# Swapping residues in a nanobody against an MC1 family protein

The target is a non-histone chromosomal MC1 family protein.

Target sequence: MVREDGKRNFALREEDGSEPSEFSGNMPRQAALKAARTLEPAPSEEEAERTTIRLREKGTEKVHEYEGWAWNDDAPEVDEADDEFWLNDLESITKANVSKQGIEYLDEE

Starting nanobody, numbered sequentially along the chain: QLQLVESGGGLVQAGGSMRLSCAASRNIISYVIGWHRQAPGKQRELVAKIENTRTDYADSVKGRFTISRDNTKNTVYLQMNSLKVEDTAVYYCAALDLDTYTSYWGQGTQVTVSS

In silico complex, binder last:
Amino acid sequence: MVREDGKRNFALREEDGSEPSEFSGNMPRQAALKAARTLEPAPSEEEAERTTIRLREKGTEKVHEYEGWAWNDDAPEVDEADDEFWLNDLESITKANVSKQGIEYLDEE
Amino acid sequence: QLQLVESGGGLVQAGGSMRLSCAASRNIISYVIGWHRQAPGKQRELVAKIENTRTDYADSVKGRFTISRDNTKNTVYLQMNSLKVEDTAVYYCAALDLDTYTSYWGQGTQVTVSS
């Protein structure tokens, strides 16, 4: 279930077993970071609460489990000659981090 | 890569309303999405952004413009109410990837507000 560009797709798995969102990445951690950035950000990393993030690798029963947390931080400054970056127009962005907790498999019975 | 296509621009009388759409070629839930505009002879300015559920607006459009998105359609909207002649500009949709800090831009749609 690998995309043409080599990235993999992961379904965000909620406690009720629903999978409302998908995230992509070369590795599960990249998808977990994207999922963590959708959390409600705290005012700082120190205040951010850890939230369980479960990502099922699409096409498999393999679920990667992370703790994720998000916070508001200053946007980094970029070279103003680089027209591809409007980042300098933002005062803050959501940053996130994750910590791998393990792997779970969804078994058939 | 991610492609963005704006639509909905055109001519409108001052005091009127207009809704712009920005259709994305793939899921945009993890991007910061912004509407920018560039009036003749001016620098491009960010007028509205949406990041997850958080929205923010330039002072010049607060209370008149609303950014929203429909993730099931990979589309972001800009509802513009109480339009003024000074809102005349080319409006651009942009997406910022926070992993790589790469920006993707649409080609723009003209909005012209006549008095």
């Amino acid at each position: 279930m690998v995309r043409e560009d080599g990235k993999r797709n992961f379904a965000l798995r909620e406690e009720d077993g629903s999978e409302p969102s998908e995230f992509s990445g070369n590795m599960p951690r990249q998808a977990a970071l994207k999922a963590a950035r959708t959390l409600e950000p705290a005012p700082s990393e120190e205040e951010a609460e850890r939230t369980t993030i479960r990502l099922r690798e699409k096409g498999t029963e393999k679920v990667h489990e992370y703790e994720g947390w998000a916070w508001n931080d200053d946007a980094p400054e970029v070279d103003e000659a680089d027209d591809e970056f409007w980042l300098n127009d933002l005062e803050s962005i959501t940053k996130a981090n994750v910590s791998k907790q393990g792997i779970e498999y969804l078994d058939e019975e | 890569q991610l492609q963005l296509v704006e639509s909905g621009g055109g001519l409108v009388q001052a005091g009127g309303s207009m809704r712009l759409s920005c259709a994305a070629s793939r899921n945009i839930i993890s991007y910061v999405i912004g509407w920018h505009r560039q009036a003749p002879g001016k620098q491009r300015e960010l007028v509205a952004k949406i990041e997850n559920t958080r929205t923010d607006y330039a002072d010049s459009v607060k209370g008149r413009f609303t950014i929203s998105r429909d993730n099931t359609k990979n589309t972001v909207y800009l509802q513009m109410n109480s339009l003024k002649v000074e809102d005349t500009a080319v409006y651009y949709c942009a997406a910022l990837d926070l992993d790589t800090y790469t920006s993707y831009w649409g080609q723009g749609t003209q909005v012209t507000v006549s008095s």

Every structure and binding outcome here is predicted by computation rather than measured.

Step 1. The variant assessed has glutamine in place of the binder's Asn52, in CDR2, and its predicted binding is about on par with that of the starting design. Asn52 rests against target Thr38 and hydrogen-bonds to its backbone. Glutamine, one carbon longer, keeps the packing but loses the bond, which suggests that this bond is worth little. The starting design remains the template, meaning the best design so far, on which each swap is made.

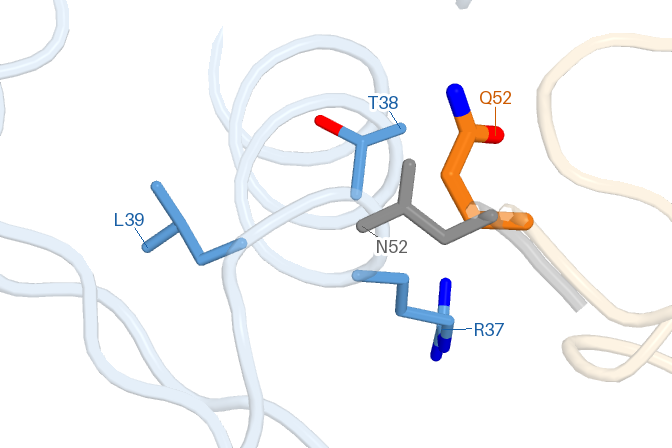
Glutamine in place of binder Asn52 near target Arg37, Thr38 and Leu39, with the old side chain gray, the new one orange and target residues blue. Dashes in these pictures mark polar contacts in a single prediction; only those that persist from model to model count as bonds in the text.

Step 2. Computed for tyrosine in place of Gly34, isoleucine in place of Arg54 and phenylalanine in place of Ala95: far weaker binding. In the template, Gly34 (CDR1) and Ala95 (CDR3) graze target Trp86, while Arg54 (CDR2) hydrogen-bonds to target Asn72 and Thr94. The variant cannot be placed reliably on the target. The new rings may not fit, and isoleucine cannot make arginine's bonds, but no single swap can be blamed. All are dropped.

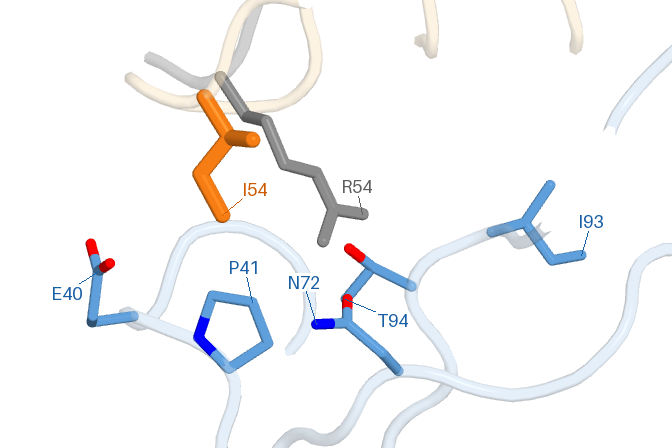
Isoleucine in place of binder Arg54, with target Glu40, Pro41, Asn72, Ile93 and Thr94.

Step 3. Versus the template, a variant with threonine in place of Val32, alanine in place of Gly34 and aspartate in place of Tyr101 is predicted to bind far worse. Binder Val32 (CDR1) lies against target Trp86, which Gly34 just reaches, and binder Tyr101 (CDR3) covers target Pro76 and Leu87. No dependable complex emerges. Making nonpolar contacts polar is a plausible cause, although the added methyl at position 34 may also matter. The template stays.

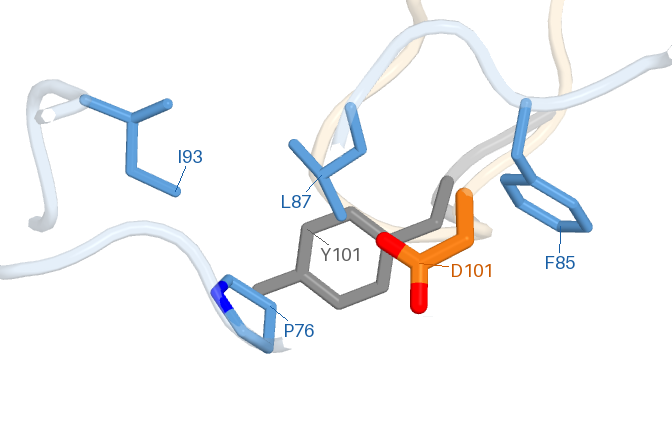
Aspartate in place of binder Tyr101, laid onto the earlier design's pose, with target Pro76, Phe85, Leu87 and Ile93.

Step 4. By the model's reckoning, glutamate in place of Leu98 makes a weaker binder than the template. This CDR3 leucine nestles against target Arg37 and Ile93. Glutamate might seem a natural partner for the arginine, but the variant finds no convincing bound position. The site seems to value nonpolar packing above an opposite charge, and leucine is kept.

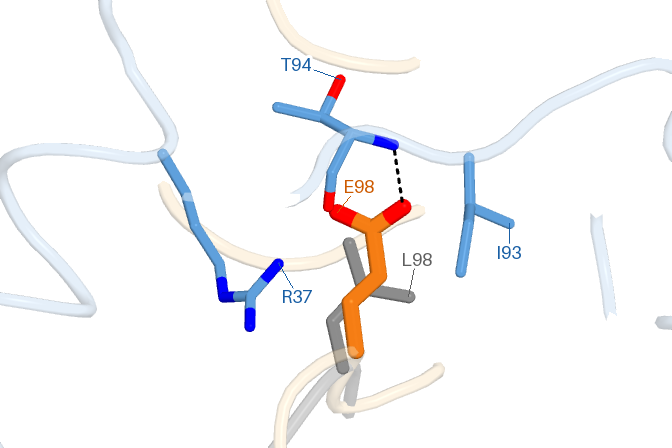
Glutamate in place of binder Leu98, with target Arg37, Ile93 and Thr94.

Step 5. Phenylalanine in place of Arg54 is expected to leave the nanobody binding less tightly. Its ring cannot donate the hydrogen bonds that arginine offers target Asn72 and Thr94, and the variant's placement is uncertain. Because this swap comes alone, it suggests more directly than step 2 that position 54 benefits from a long polar side chain. Arginine stays.

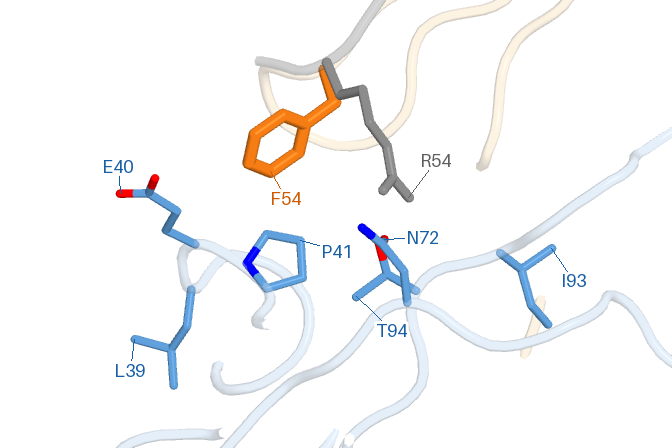
Phenylalanine in place of binder Arg54, with target residues including Pro41, Asn72 and Thr94.

Step 6. Assessed here is tyrosine in place of Ala94, and its predicted binding is weaker than the template's. Binder Ala94, at the start of CDR3, sets its methyl group against target Trp86. The tyrosine variant gives no trustworthy arrangement to inspect, but a large ring probably takes up space that the tryptophan needs. Alanine is retained.

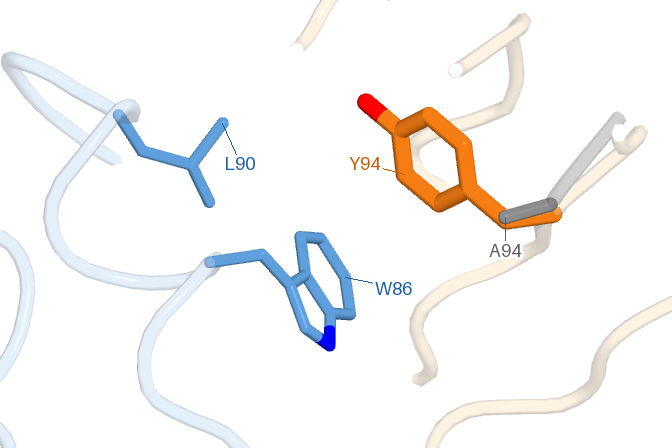
Tyrosine in place of binder Ala94, with target Trp86 and Leu90.

Step 7. Computed for serine in place of Glu51: weaker binding to the target. This CDR2 glutamate leans on target Thr94 and hydrogen-bonds to both its backbone and its side chain. With serine, the complex is poorly defined. Serine can form hydrogen bonds too, but it may be too short here, or the negative charge may be missed. The swap is discarded.

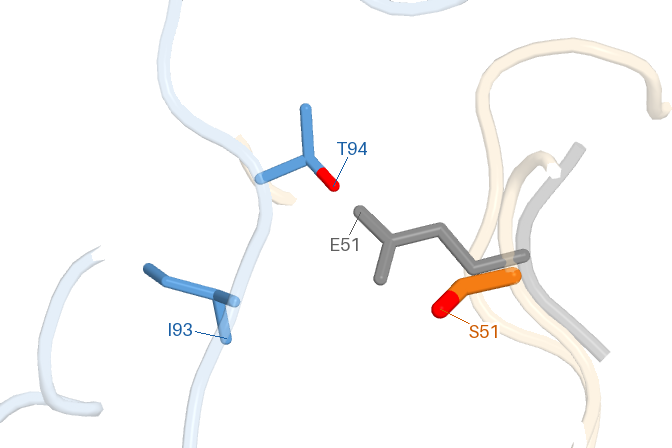
Serine in place of binder Glu51, with target Ile93 and Thr94.

Step 8. Versus the template, a variant with glycine in place of Asn52 and alanine in place of Thr100 is predicted to bind better. Glycine gives up the hold on target Thr38 and only brushes it and Arg37. Binder position 100, in CDR3, has no consistent target contact before or after. Elsewhere, binder Asn27 and Lys49 gain hydrogen bonds to the backbones of target Glu22 and Ser92 respectively, while bonds to the side chain of target Thr94 are lost. The interface may be settling differently, though neither swap can take sole credit. Both enter the template.

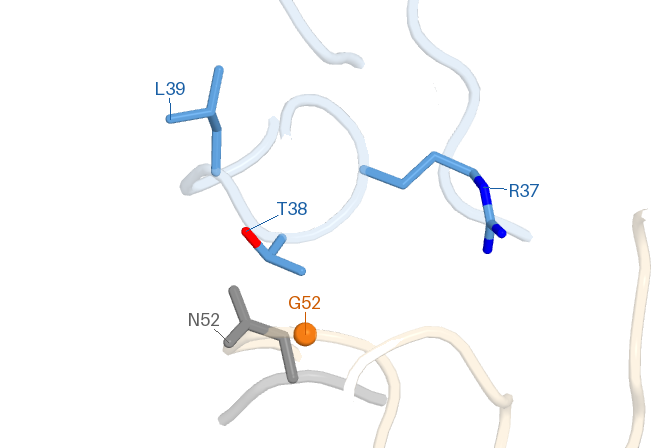
Glycine in place of binder Asn52, with target Arg37, Thr38 and Leu39.

Step 9. By the model's reckoning, leucine in place of Ile29, valine in place of Ile33 and tryptophan in place of Asp99 together make a stronger binder. In CDR1, position 29 still meets target Phe23 and Thr38, and position 33 still skims target Trp86. In CDR3, position 99 trades a salt bridge with target Arg37 for packing against Gln30 and Leu33 on the target's helix. A broad ring covering helical surface is an appealing explanation, but its effect is not isolated. All three swaps are carried forward.

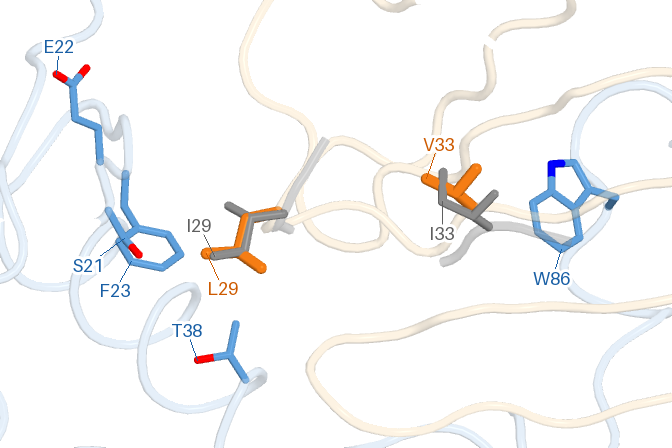
Leucine in place of binder Ile29 and valine in place of Ile33, with target Ser21, Glu22, Phe23, Thr38 and Trp86.

Step 10. Tryptophan in place of Glu51, glutamine in place of Gly52 and leucine in place of Arg54 are expected to leave the nanobody binding far less tightly. In this template, Glu51 forms a salt bridge with target Arg37 and bonds to the backbone of target Thr94. Binder Arg54 bonds to target Asn72 and Ser92, while binder Gly52 makes little contact. The variant has no reliable bound position. Stripping CDR2 of these charged residues is the likely cost, in keeping with steps 5 and 7. The template is unchanged.

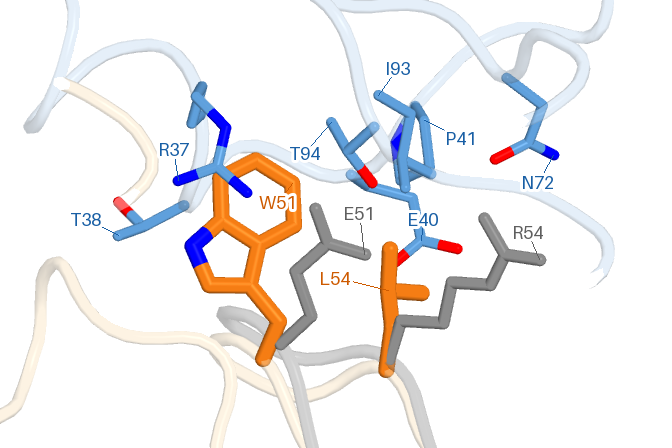
Tryptophan in place of binder Glu51 and leucine in place of Arg54, laid onto the earlier design's pose, with target residues including Arg37, Asn72 and Thr94.

Step 11. The variant assessed has aspartate in place of Glu51, and its predicted binding is stronger than the template's. Aspartate keeps the salt bridge with target Arg37, along with the backbone bond and packing at target Thr94, but no longer presses against target Arg37 and Ile93. Nearby, binder Arg54 shifts its packing from target Ser92 to Pro41. The same charge on a shorter side chain apparently fits better, and Asp51 joins the template.

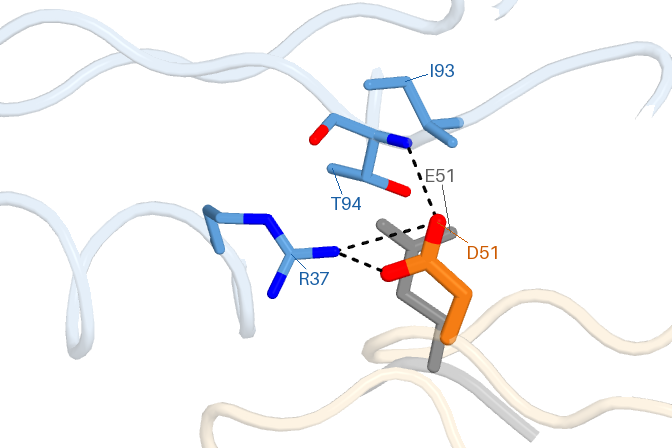
Aspartate in place of binder Glu51, with target Arg37, Ile93 and Thr94.

Step 12. Computed for asparagine in place of Gly52: tighter binding to the target. Where glycine hardly makes contact, asparagine hydrogen-bonds to the backbones of target Arg37 and Leu39 and sits against target Pro41 and Thr94. Binder Val32 and Leu98 also pick up target Ile93. This restores the starting residue, but with different partners, perhaps because its neighbor is now the shorter Asp51. A residue's value can evidently depend on its surroundings. Asn52 is carried forward.

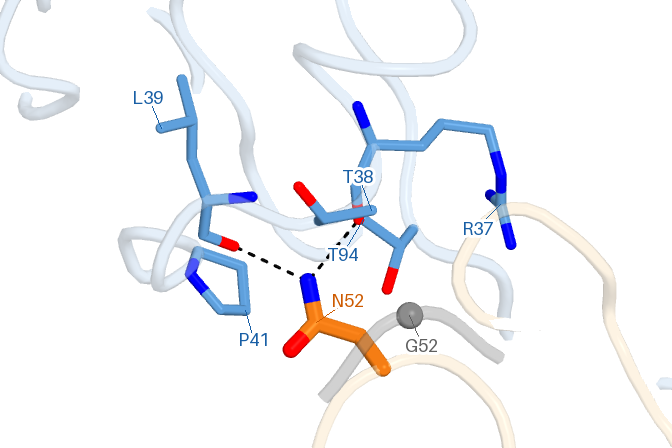
Asparagine in place of binder Gly52, with target Arg37, Thr38, Leu39, Pro41 and Thr94.

Step 13. Versus the template, a variant with valine in place of Ala94 and tyrosine in place of Thr102 is predicted to bind far worse. Valine still contacts target Trp86, and position 102, also in CDR3, still only grazes target Glu84. Farther off, binder Leu46 loses target Asp89, and binder Lys49 loses its bond to the backbone of target Ser92. Extra bulk beside the tryptophan may shift the binder, consistent with step 6, but the tyrosine could also be responsible. Neither is kept.

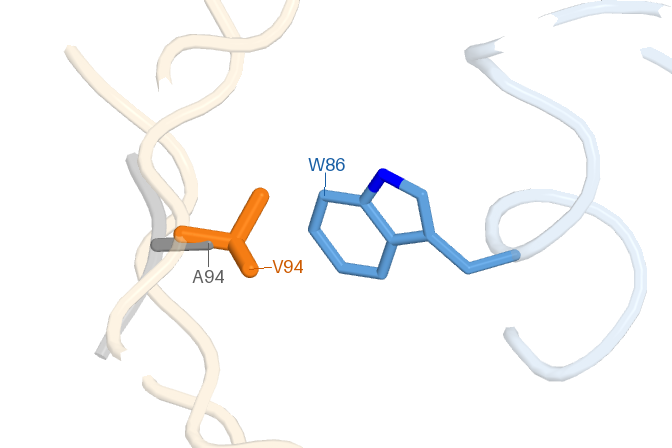
Valine in place of binder Ala94, with target Trp86.

Step 14. By the model's reckoning, arginine in place of Ala95 makes a far weaker binder. Either residue has only glancing contact with target Trp86, so direct contacts do not explain the drop. Binder Val32 loses target Ile93 and binder Leu98 loses target Arg37, although CDR1 gains bonds to target Lys34. A long charged residue at the base of CDR3 may disturb the loops. Alanine stays.

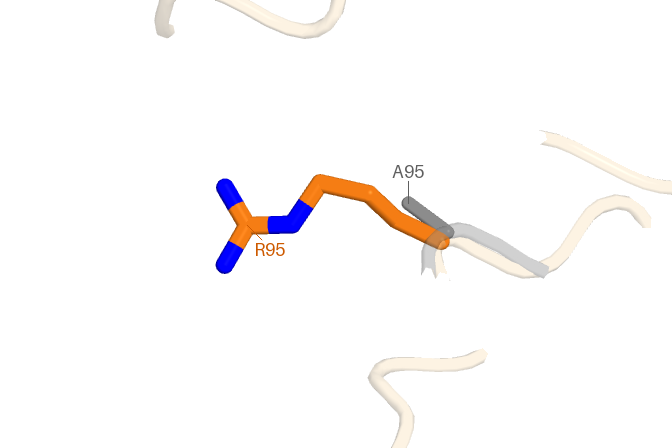
Arginine in place of binder Ala95, with no target residue close enough to draw.

Step 15. Isoleucine in place of Val33 is expected to leave the nanobody binding about as tightly as the template. Both residues only skim target Trp86, and no other contact changes. This reverses one swap from step 9, suggesting that the gain there comes mainly from position 29, position 99 or both. The template keeps valine.

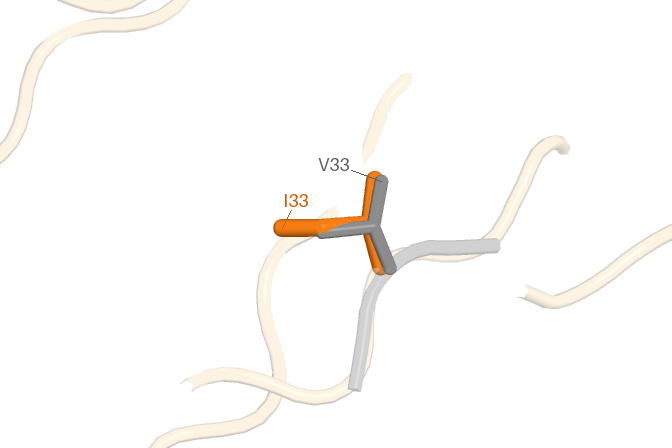
Isoleucine in place of binder Val33, with no target residue near enough to show.

Step 16. Assessed here is phenylalanine in place of Thr53, and its predicted binding is far weaker than the template's. Binder Thr53 touches target Pro41 only lightly, which cannot account for so large a loss, and the variant has no well-defined placement. The ring may crowd or reshape the CDR2 turn that presents Asp51, Asn52 and Arg54. Threonine is retained.

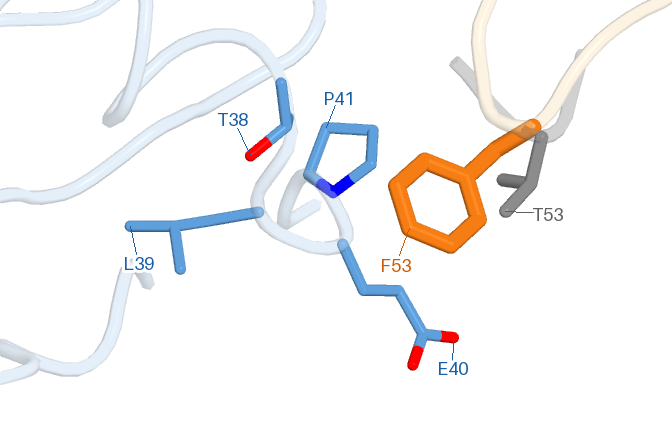
Phenylalanine in place of binder Thr53, with target Thr38, Leu39, Glu40 and Pro41.

Step 17. Computed for isoleucine in place of Asn52 and phenylalanine in place of Leu98: far weaker binding. Isoleucine rests on target Arg37 and Thr38 but lacks the amide that bonds to the target's backbone. Phenylalanine keeps target Ile93 but leaves target Arg37 and Phe85 for Pro76 and Leu87. The lost bonds, the shifted packing or both could be the cause, and the template stands.

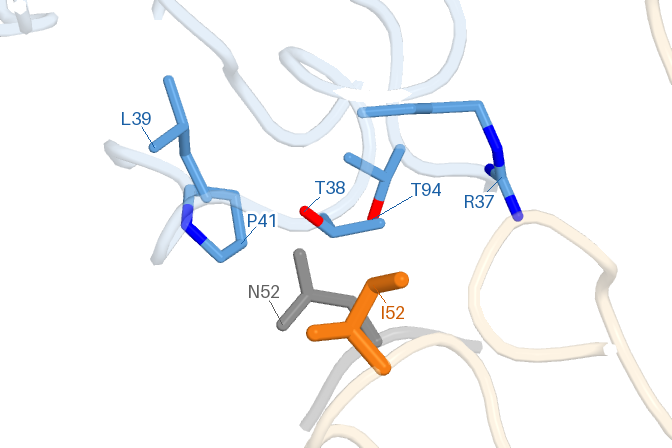
Isoleucine in place of binder Asn52, with target Arg37, Thr38, Leu39, Pro41 and Thr94.

The best design overall is the template from step 12, which differs from the start by Leu29, Val33, Asp51, Trp99 and Ala100. It is predicted to bind far better than the starting nanobody, and its interface is modelled with confidence.

Final sequence: QLQLVESGGGLVQAGGSMRLSCAASRNILSYVVGWHRQAPGKQRELVAKIDNTRTDYADSVKGRFTISRDNTKNTVYLQMNSLKVEDTAVYYCAALDLWAYTSYWGQGTQVTVSS

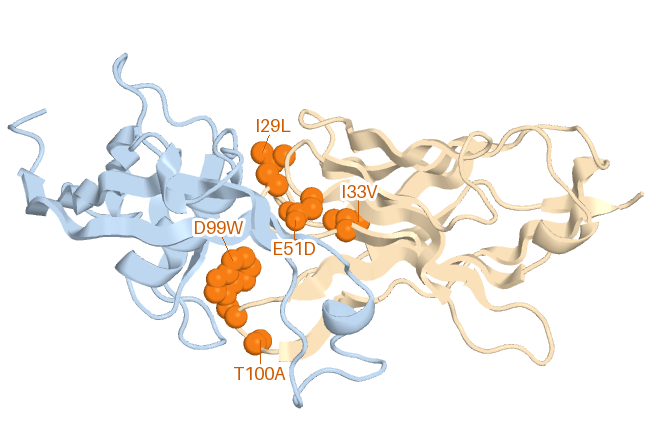
The whole final complex, with the target pale blue, the binder pale orange and side chains that differ from the start as orange spheres.

The predictions favor a binder that makes room for target Trp86 and surrounds it with mostly nonpolar surface. Binder Val32, Ala94 and Leu96 line this site together with framework residues His36, Leu46 and Trp105, while Ser103 adds a hydrogen bond. Nearby, the favored design has leucine at 98 against target Arg37, Phe85 and Ile93, tryptophan at 99 along the target's helix, and tyrosine at 101 against target Glu80 and Phe85.

In CDR2, the predictions favor well-fitted polar groups. A short acid at 51 pairs with target Arg37 and bonds to target Thr94. Alongside that aspartate, asparagine at 52 reaches the target's backbone, and arginine at 54 engages target Asn72 and Ser92.

The predictions disfavor tyrosine at binder position 94, arginine at 95 and phenylalanine at 53, so a small residue, even one with little contact, should not be taken as spare room. They also argue against removing the acid at 51, making 54 nonpolar or putting an acid at 98. Enlarging Gly34 and making positions 32 and 101 more polar deserve caution too, although those swaps are tried only in combination.